# Nanobody replacements against a bacterial DUF507 protein

The target is a bacterial DUF507 domain-containing protein.

Target sequence: MRLTKEQVEKITRTILDKLKDKELIEFKASEAKVHERMVEVFLTDLRAEDTLDREVEEILKGHSGEIDSQRLDYRKMFNIVKGKLARERGIII

Starting nanobody, numbered sequentially along the chain: QVQLVESGGGLVQAGGSLRLSCAASGFTSDIIYEAWYRQAPGKEREWVAAIIVSDGSTKYADSVKGRFTISRDNAKNTVYLQMNSLKPEDTAVYYCYVFDLRQYWGQGTQVTVSA

Folding the sequences together gives this model.
Amino acid sequence: MRLTKEQVEKITRTILDKLKDKELIEFKASEAKVHERMVEVFLTDLRAEDTLDREVEEILKGHSGEIDSQRLDYRKMFNIVKGKLARERGIII
Amino acid sequence: QVQLVESGGGLVQAGGSLRLSCAASGFTSDIIYEAWYRQAPGKEREWVAAIIVSDGSTKYADSVKGRFTISRDNAKNTVYLQMNSLKPEDTAVYYCYVFDLRQYWGQGTQVTVSA
């Protein structure tokens, strides 16, 4: 289950409020702009695996005939390719 | 740049053996899988054997099972095809193949098995 934008906004608000309460953060831009950026970064990270999965499917779609003719397991190939791309891009899965 | 160089082809009598090599350069350390294909005159190119680099598992075409062995030296980034009990019908150009997000093909090496 992916987090909704509203859930991410709530989580990041809670984090920001706790940092403020503990005097661990000093704003150099408006608090609203800082929170907006936190939400954006958080959503981008959460969506990286979905983007990765689509890319792996595209790579293997163009290669599916060879995988079948070589009697290779598609699911195994998917996991291998996904792992390779994740490592190269620094995505934790 | 990526380069695949096959070697080890030649002329051999039926019942004999040959070992093909394919040295790969220009790849990162994470080649996904390698394979051998062959093409006899007037026929379509056909798959012979494959090896998955990460776990060493192998697959073979029915026509070569029990006679051919694919293997890999990871340190040299080199794949081998040991061909035993060769038959005239094994006569073909043998191609090295690498899958690493894209497909890469070698130039081919001729194997000729005389009766």
């Amino acid at each position: 289950m992916r987090l909704t934008k509203e859930q991410v906004e709530k989580i990041t608000r809670t984090i920001l409020d706790k940092l403020k309460d503990k005097e661990l953060i000093e704003f150099k831009a408006s608090e609203a702009k800082v929170h907006e950026r936190m939400v954006e970064v958080f959503l981008t990270d959460l969506r990286a695996e979905d983007t990765l999965d689509r890319e792996v499917e595209e790579i293997l779609k163009g290669h599916s005939g060879e995988i079948d003719s070589q009697r290779l397991d598609y699911r195994k190939m998917f996991n291998i390719v996904k792992g390779k791309l994740a490592r190269e891009r620094g995505i934790i899965i | 740049q990526v380069q695949l160089v096959e070697s080890g082809g030649g002329l051999v009598q039926a019942g004999g053996s040959l070992r093909l090599s394919c040295a790969a350069s220009g790849f990162t350390s994470d080649i996904i899988y390698e394979a051998w294909y062959r093409q006899a005159p007037g026929k379509e190119r056909e798959w012979v054997a494959a090896i998955i680099v990460s776990d060493g598992s192998t697959k073979y075409a029915d026509s070569v099972k029990g006679r051919f062995t694919i293997s890999r030296d990871n340190a040299k980034n080199t794949v081998y095809l040991q061909m035993n009990s060769l038959k005239p019908e094994d006569t073909a150009v043998y191609y090295c193949y690498v899958f690493d997000l894209r497909q890469y093909w070698g130039q081919g090496t001729q194997v000729t098995v005389s009766a």

All structures and binding outcomes here are computed predictions, and experiments might show something different.

## L101G

L101G appears to impair predicted binding to the target. In the starting design, this CDR3 leucine rests against the target's K84 and L85, whereas glycine only grazes target I59 and H63. The binder also loses the salt bridge from D100 to target K84 and the hydrogen bond from Y97 to target H63, which suggests that removing the side chain unsettles the surrounding loop. The starting design stays.

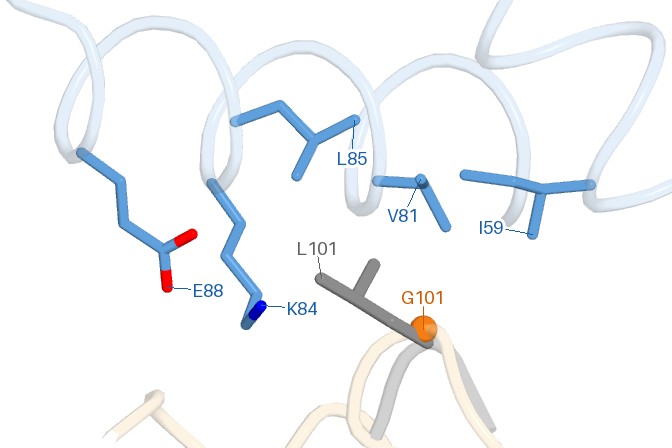
L101G near target I59, V81, K84, L85 and E88, with the old side chain in gray, the new residue in orange and target residues in blue. These views use one predicted model apiece and draw its polar contacts as dashes; only those that persist from model to model count as bonds in the text.

## G56S

Grafting G56S onto the starting design leaves its predicted grip about the same. Neither glycine nor serine makes a lasting contact with the target from this CDR2 position, so the added hydroxyl probably has nothing to engage. The replacement is not kept.

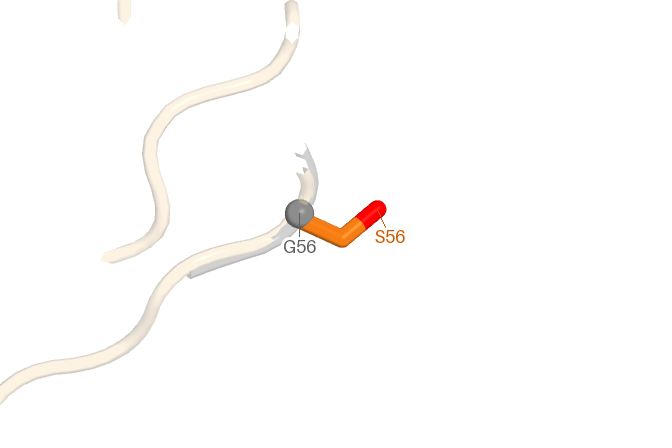
G56S, with no target residue near enough to be drawn.

## S57A

The prediction for S57A is essentially unaltered binding. The CDR2 serine hydrogen-bonds to the target's K76, while alanine, lacking the hydroxyl, only brushes it. The bond seems dispensable, perhaps because binder D55 already holds the same lysine in a salt bridge. The starting design remains the best design so far.

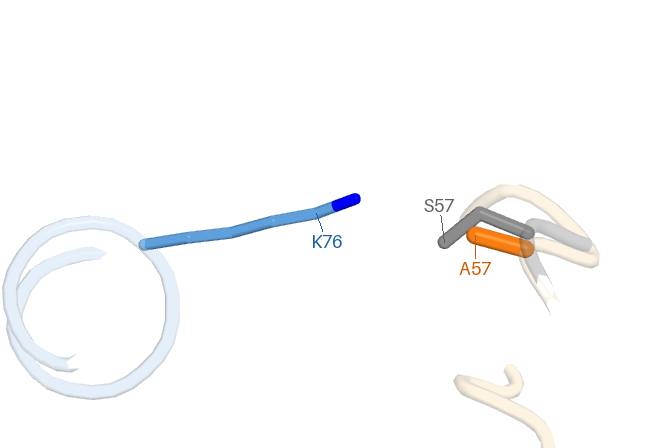
S57A beside target K76.

## Y33H, K59E and Y97G

Together, Y33H, K59E and Y97G appear to have little effect on predicted binding. In CDR1, histidine preserves the tyrosine's hydrogen bonds to target H63 and Q70 and still lies against target L72 and M77. Binder position 59, in CDR2, is peripheral with either charge, and G97 in CDR3 gives up a hydrogen bond to target H63.

The binder's D100 loses its salt bridge, but its Y37, A50 and F99 gain contacts with target S69, Q70 and M77, respectively. Gains and losses may cancel, and the mutant is set aside.

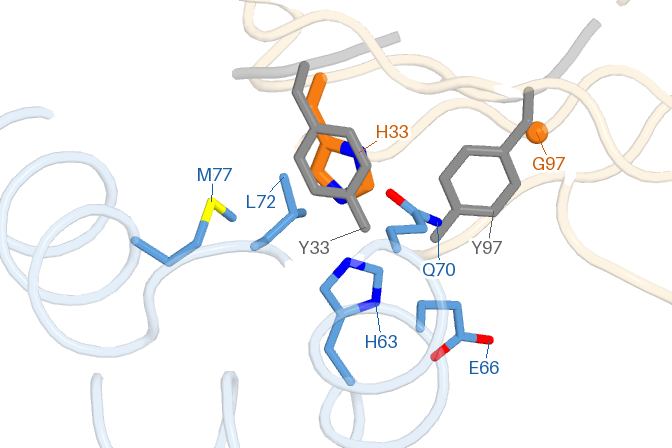
Y33H and Y97G among target H63, E66, Q70, L72 and M77.

## Y33I, I52W and F99H

Adding Y33I, I52W and F99H to the starting design greatly loosens its predicted grip. The mutant cannot be placed reliably, so only the old contacts offer clues. Binder Y33 and F99 both lie against target H63, and I52 in CDR2 fits against target L72 and K76. Tryptophan may crowd that spot while the other replacements remove hydrogen bonds and nonpolar surface, but none can be blamed alone. All three are dropped.

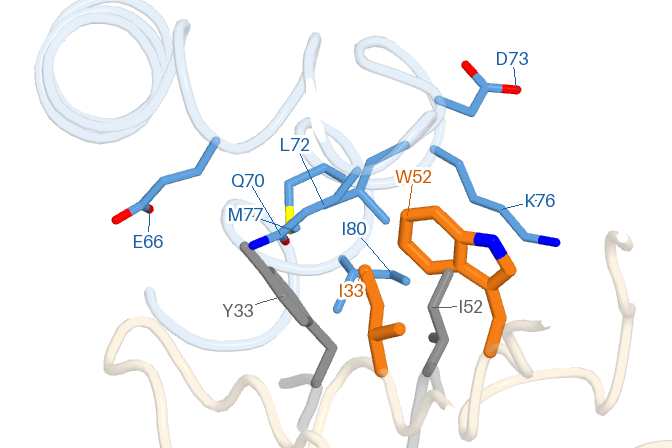
I52W and Y33I with target E66, Q70, L72, D73, K76, M77 and I80.

## Y33E

For Y33E, modelled binding is about the same as that of the starting design. Glutamate keeps a hydrogen bond to target H63 but loses the ring's packing and its bond to target Q70. Framework contacts with target Q70 and R71 also fall away, including the salt bridge from binder D62. In possible compensation, binder I32 and F99 settle against target M77, and F99 also reaches target V81. Y33E is not carried forward.

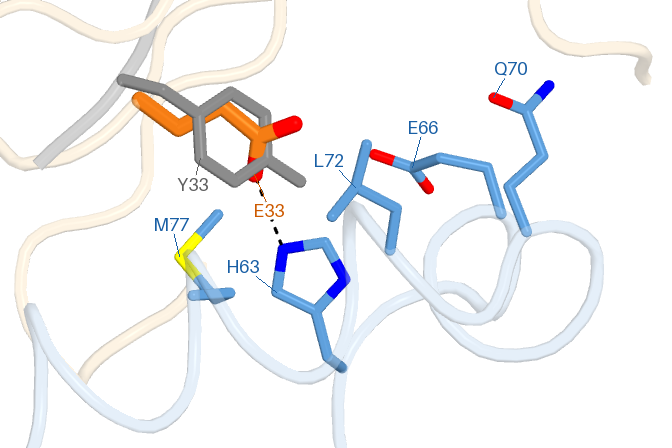
Y33E facing target H63, E66, Q70, L72 and M77.

## D30L, I32N and Y33R

D30L, I32N and Y33R appear to impair predicted binding severely. No dependable bound structure emerges for this CDR1 mutant. In the starting design, D30 makes a backbone hydrogen bond with target K84, and I32 nestles against target I80, V81 and K84. A polar asparagine plausibly suits that largely nonpolar patch poorly, and arginine may be hard to accommodate in place of Y33, though the effects cannot be separated. The mutant is discarded.

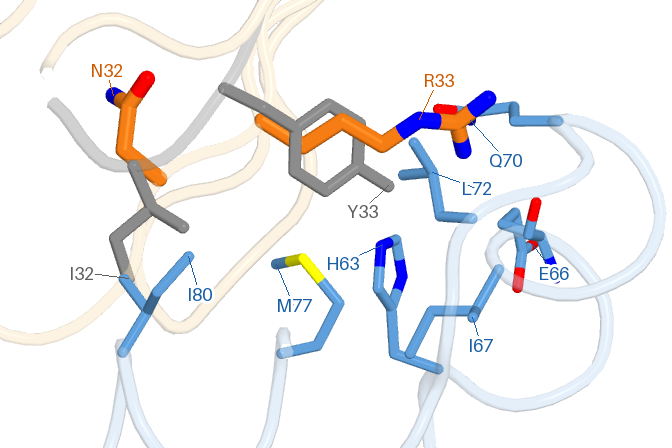
Y33R and I32N, laid onto the earlier design's pose, near target H63, E66, I67, Q70, L72, M77 and I80.

## S54K

Placing S54K in the starting design leaves its expected hold on the target much as it was. Serine and lysine alike only skim target I80 from CDR2, so the extra length and positive charge seem to find no partner. Serine stays.

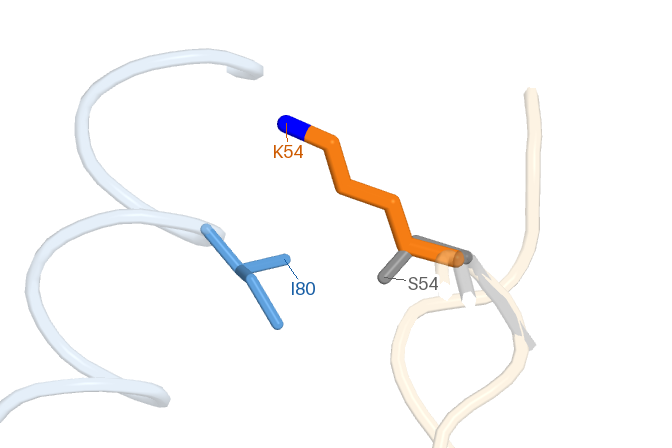
S54K next to target I80.

## Y33M

The computed result for Y33M is roughly unchanged binding. Methionine lies against target Q70 and L72 without the tyrosine's hydrogen bonds. Binder F99 gains packing with target M77 and V81, and binder Q103 takes over from Y97 in hydrogen-bonding to target H63. As with Y33E, neighbors seem able to make up for the missing ring. The starting design is still the best design so far.

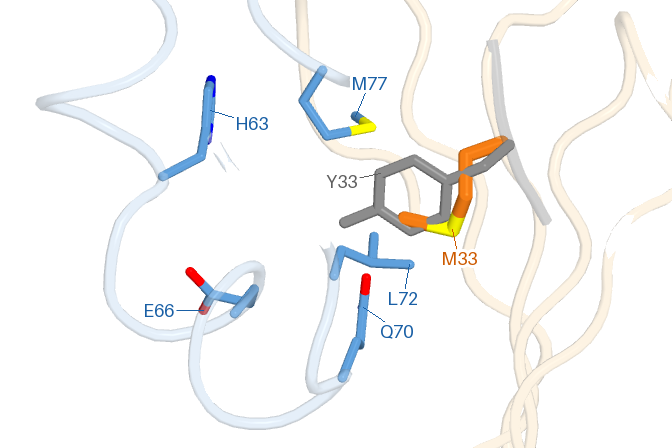
Y33M amid target H63, E66, Q70, L72 and M77.

## Y33T, E34M and L101G

Y33T, E34M and L101G together appear to improve predicted binding. The new residues do little directly: T33 lightly touches target Q70, L72 and M77, G101 grazes target I59 and H63, and CDR1 position 34 has no stable target contact before or after. Elsewhere, binder Y37 gains a hydrogen bond to target S69, and binder A50 and Y97 pack against target Q70 and E66, respectively. The binder's D30 and D100 lose their polar links to target K84, and its Y97 loses the bond to target H63.

Smaller side chains may let the binder seat differently, but the contacts do not show which replacement is responsible. L101G is unfavorable alone, so either its effect depends on context or the others outweigh it. This mutant becomes the best design so far, with all three replacements carried forward.

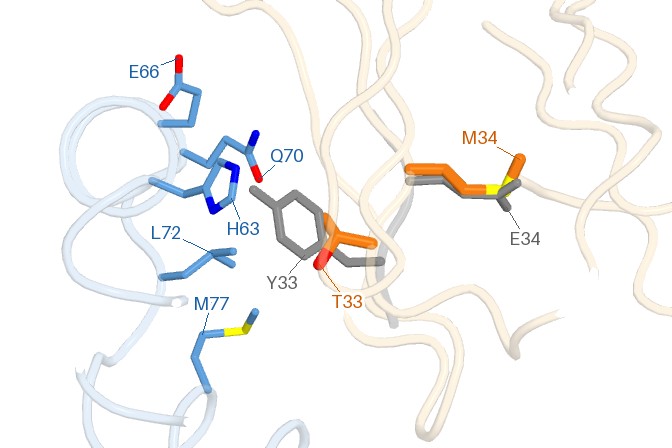
Y33T and E34M with target H63, E66, Q70, L72 and M77.

## D30Y, S54F and R102S

Grafting D30Y, S54F and R102S onto the best design so far sharply weakens its predicted grip. Beforehand, binder D30 lies against target K84, while S54 and CDR3's R102 only skim target I80 and H63, respectively. Trading an acidic residue beside a lysine for a bulky ring could be costly, but the mutant has no trustworthy placement to support that explanation. None of these replacements is kept.

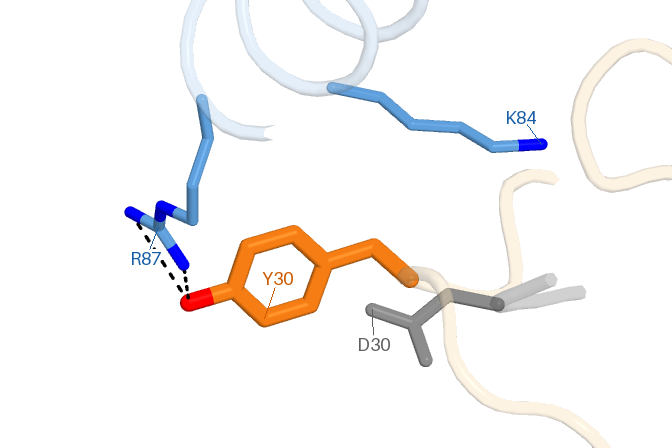
D30Y beside target K84 and R87.

## S29N, A35T and S57T

The prediction for S29N, A35T and S57T is impaired binding. In the best design so far, CDR1's S29 hydrogen-bonds to target K84 and E88, which asparagine scarcely touches. Binder T35, also in CDR1, gains packing and a hydrogen bond with target E66, and T57 preserves the bond to target K76. The loss at position 29 is the most visible cost, although it is not isolated. The mutant is set aside despite its new contacts.

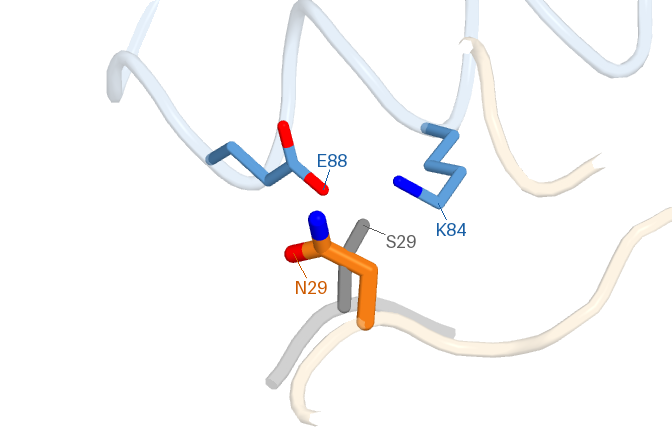
S29N near target K84 and E88.

## D30Q, S57R and K59R

D30Q, S57R and K59R appear to weaken modelled binding greatly, leaving the bound arrangement uncertain. Binder D30 normally sits against target K84, S57 bonds to target K76, and K59 lies near target R71. Removing a negative charge and bringing arginines toward these basic residues may create repulsion or crowding. The best design so far is unchanged.

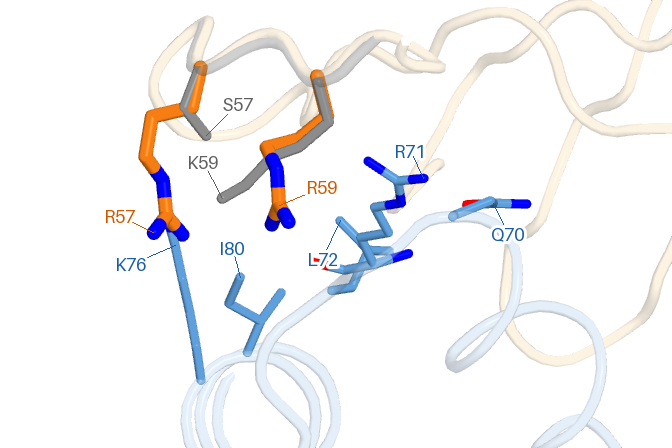
K59R and S57R, superimposed on the earlier design's pose, with target Q70, R71, L72, K76 and I80.

## S29N, D55L and K59S

Introducing S29N, D55L and K59S loosens the predicted grip by a large margin, and no credible complex results. Leucine cannot reproduce the salt bridge from CDR2's D55 to target K76, and S29N again puts the hydrogen bonds to target K84 and E88 at risk. Binder K59 has only glancing contacts to lose. Weakening both lysine attachments at once is a plausible cause. The mutant is dropped.

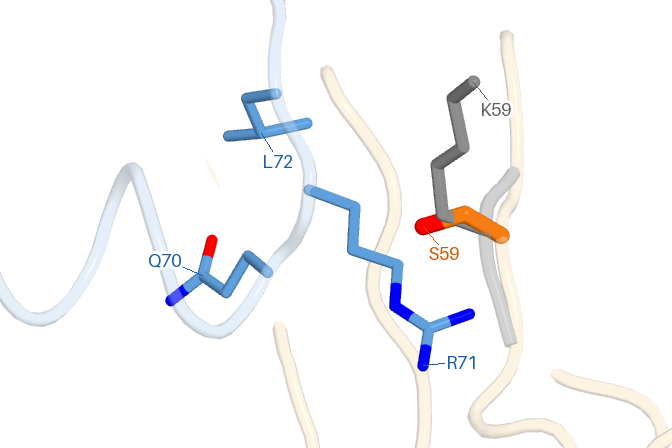
K59S, laid onto the earlier design's pose, near target Q70, R71 and L72.

## Q103A

For Q103A, the computed outcome is improved binding. The CDR3 glutamine lies against target H63 and E66, whereas alanine just brushes H63. No new contact explains the gain. One possibility is that confining a flexible, polar side chain here costs more than its packing returns. Q103A joins Y33T, E34M and L101G in the best design so far.

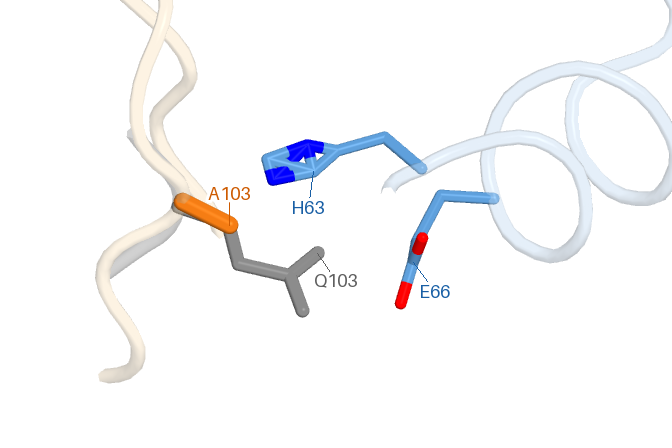
Q103A beside target H63 and E66.

## I52P

I52P appears to impair predicted binding. Isoleucine fits against target L72 and K76, but proline keeps only a faint contact with L72 and may also constrain the CDR2 backbone. New packing by binder I32 on target M77, and by binder K59 on target R71 and L72, seems not to compensate. Isoleucine is retained.

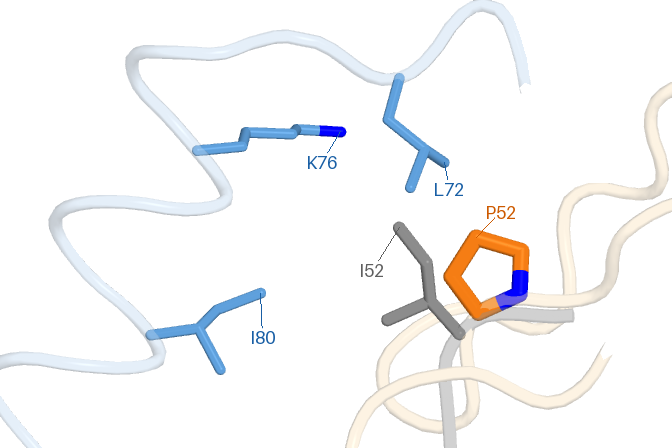
I52P with target L72, K76 and I80.

## T33A

Grafting T33A onto the best design so far loosens its predicted grip. In this background threonine rests against target M77, while alanine makes no lasting target contact, and binder I52 also loses its packing with target K76. Position 33 accepts several chemistries in earlier mutants, but alanine is probably too short to contribute. Threonine stays.

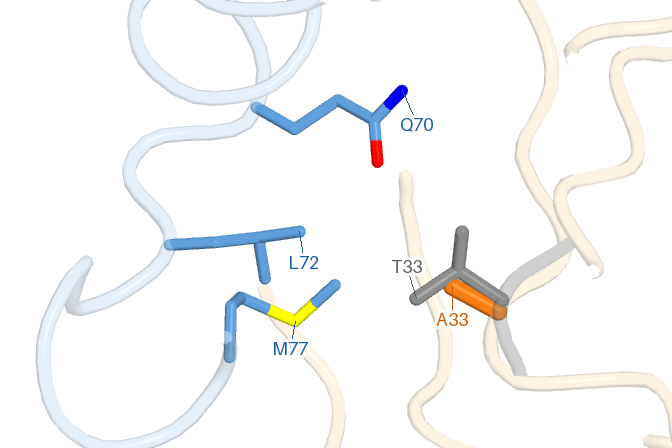
T33A near target Q70, L72 and M77.

## The resulting design

The best design overall carries Y33T, E34M, L101G and Q103A. It is predicted to bind far better than the starting nanobody, with moderate confidence in the modelled interface.

Final sequence: QVQLVESGGGLVQAGGSLRLSCAASGFTSDIITMAWYRQAPGKEREWVAAIIVSDGSTKYADSVKGRFTISRDNAKNTVYLQMNSLKPEDTAVYYCYVFDGRAYWGQGTQVTVSA

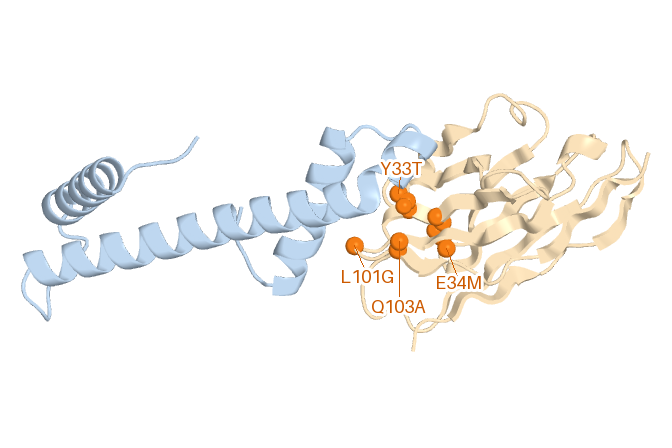
The whole final complex, with the target in pale blue, the binder in pale orange and the side chains that differ from the start as orange spheres.

## What this target wants from a binder

On this mostly helical site, the predictions favor a nonpolar center: binder I32 against target I80, V81 and K84, binder F99 against target I59, H63 and M77, and binder I52 against target L72 and K76. Of these, only I52 is tested alone. Alongside them, the binder's framework aromatics Y37 and W47, with A50, cover the target from S69 to R71, and binder Y97 lies against target E66.

Around the target's lysines, the predictions favor small polar or acidic partners: S29, D30 and D100 near target K84, and D55 opposite target K76. Every mutant altering binder position 29, 30 or 55 fares worse, although always with other replacements present.

Binder position 33 seems to need enough side chain to reach the target, but no aromatic ring. Threonine is favored there in combination with M34 and G101, and alanine is preferred to glutamine at position 103. The single replacements at binder positions 54, 56 and 57 make little difference.

The predictions argue against proline at binder position 52, alanine at 33 and L101G on its own. More tentatively, they disfavor combinations that put polar or oversized residues in the nonpolar center, or that add positive charge opposite the target's K76 and K84.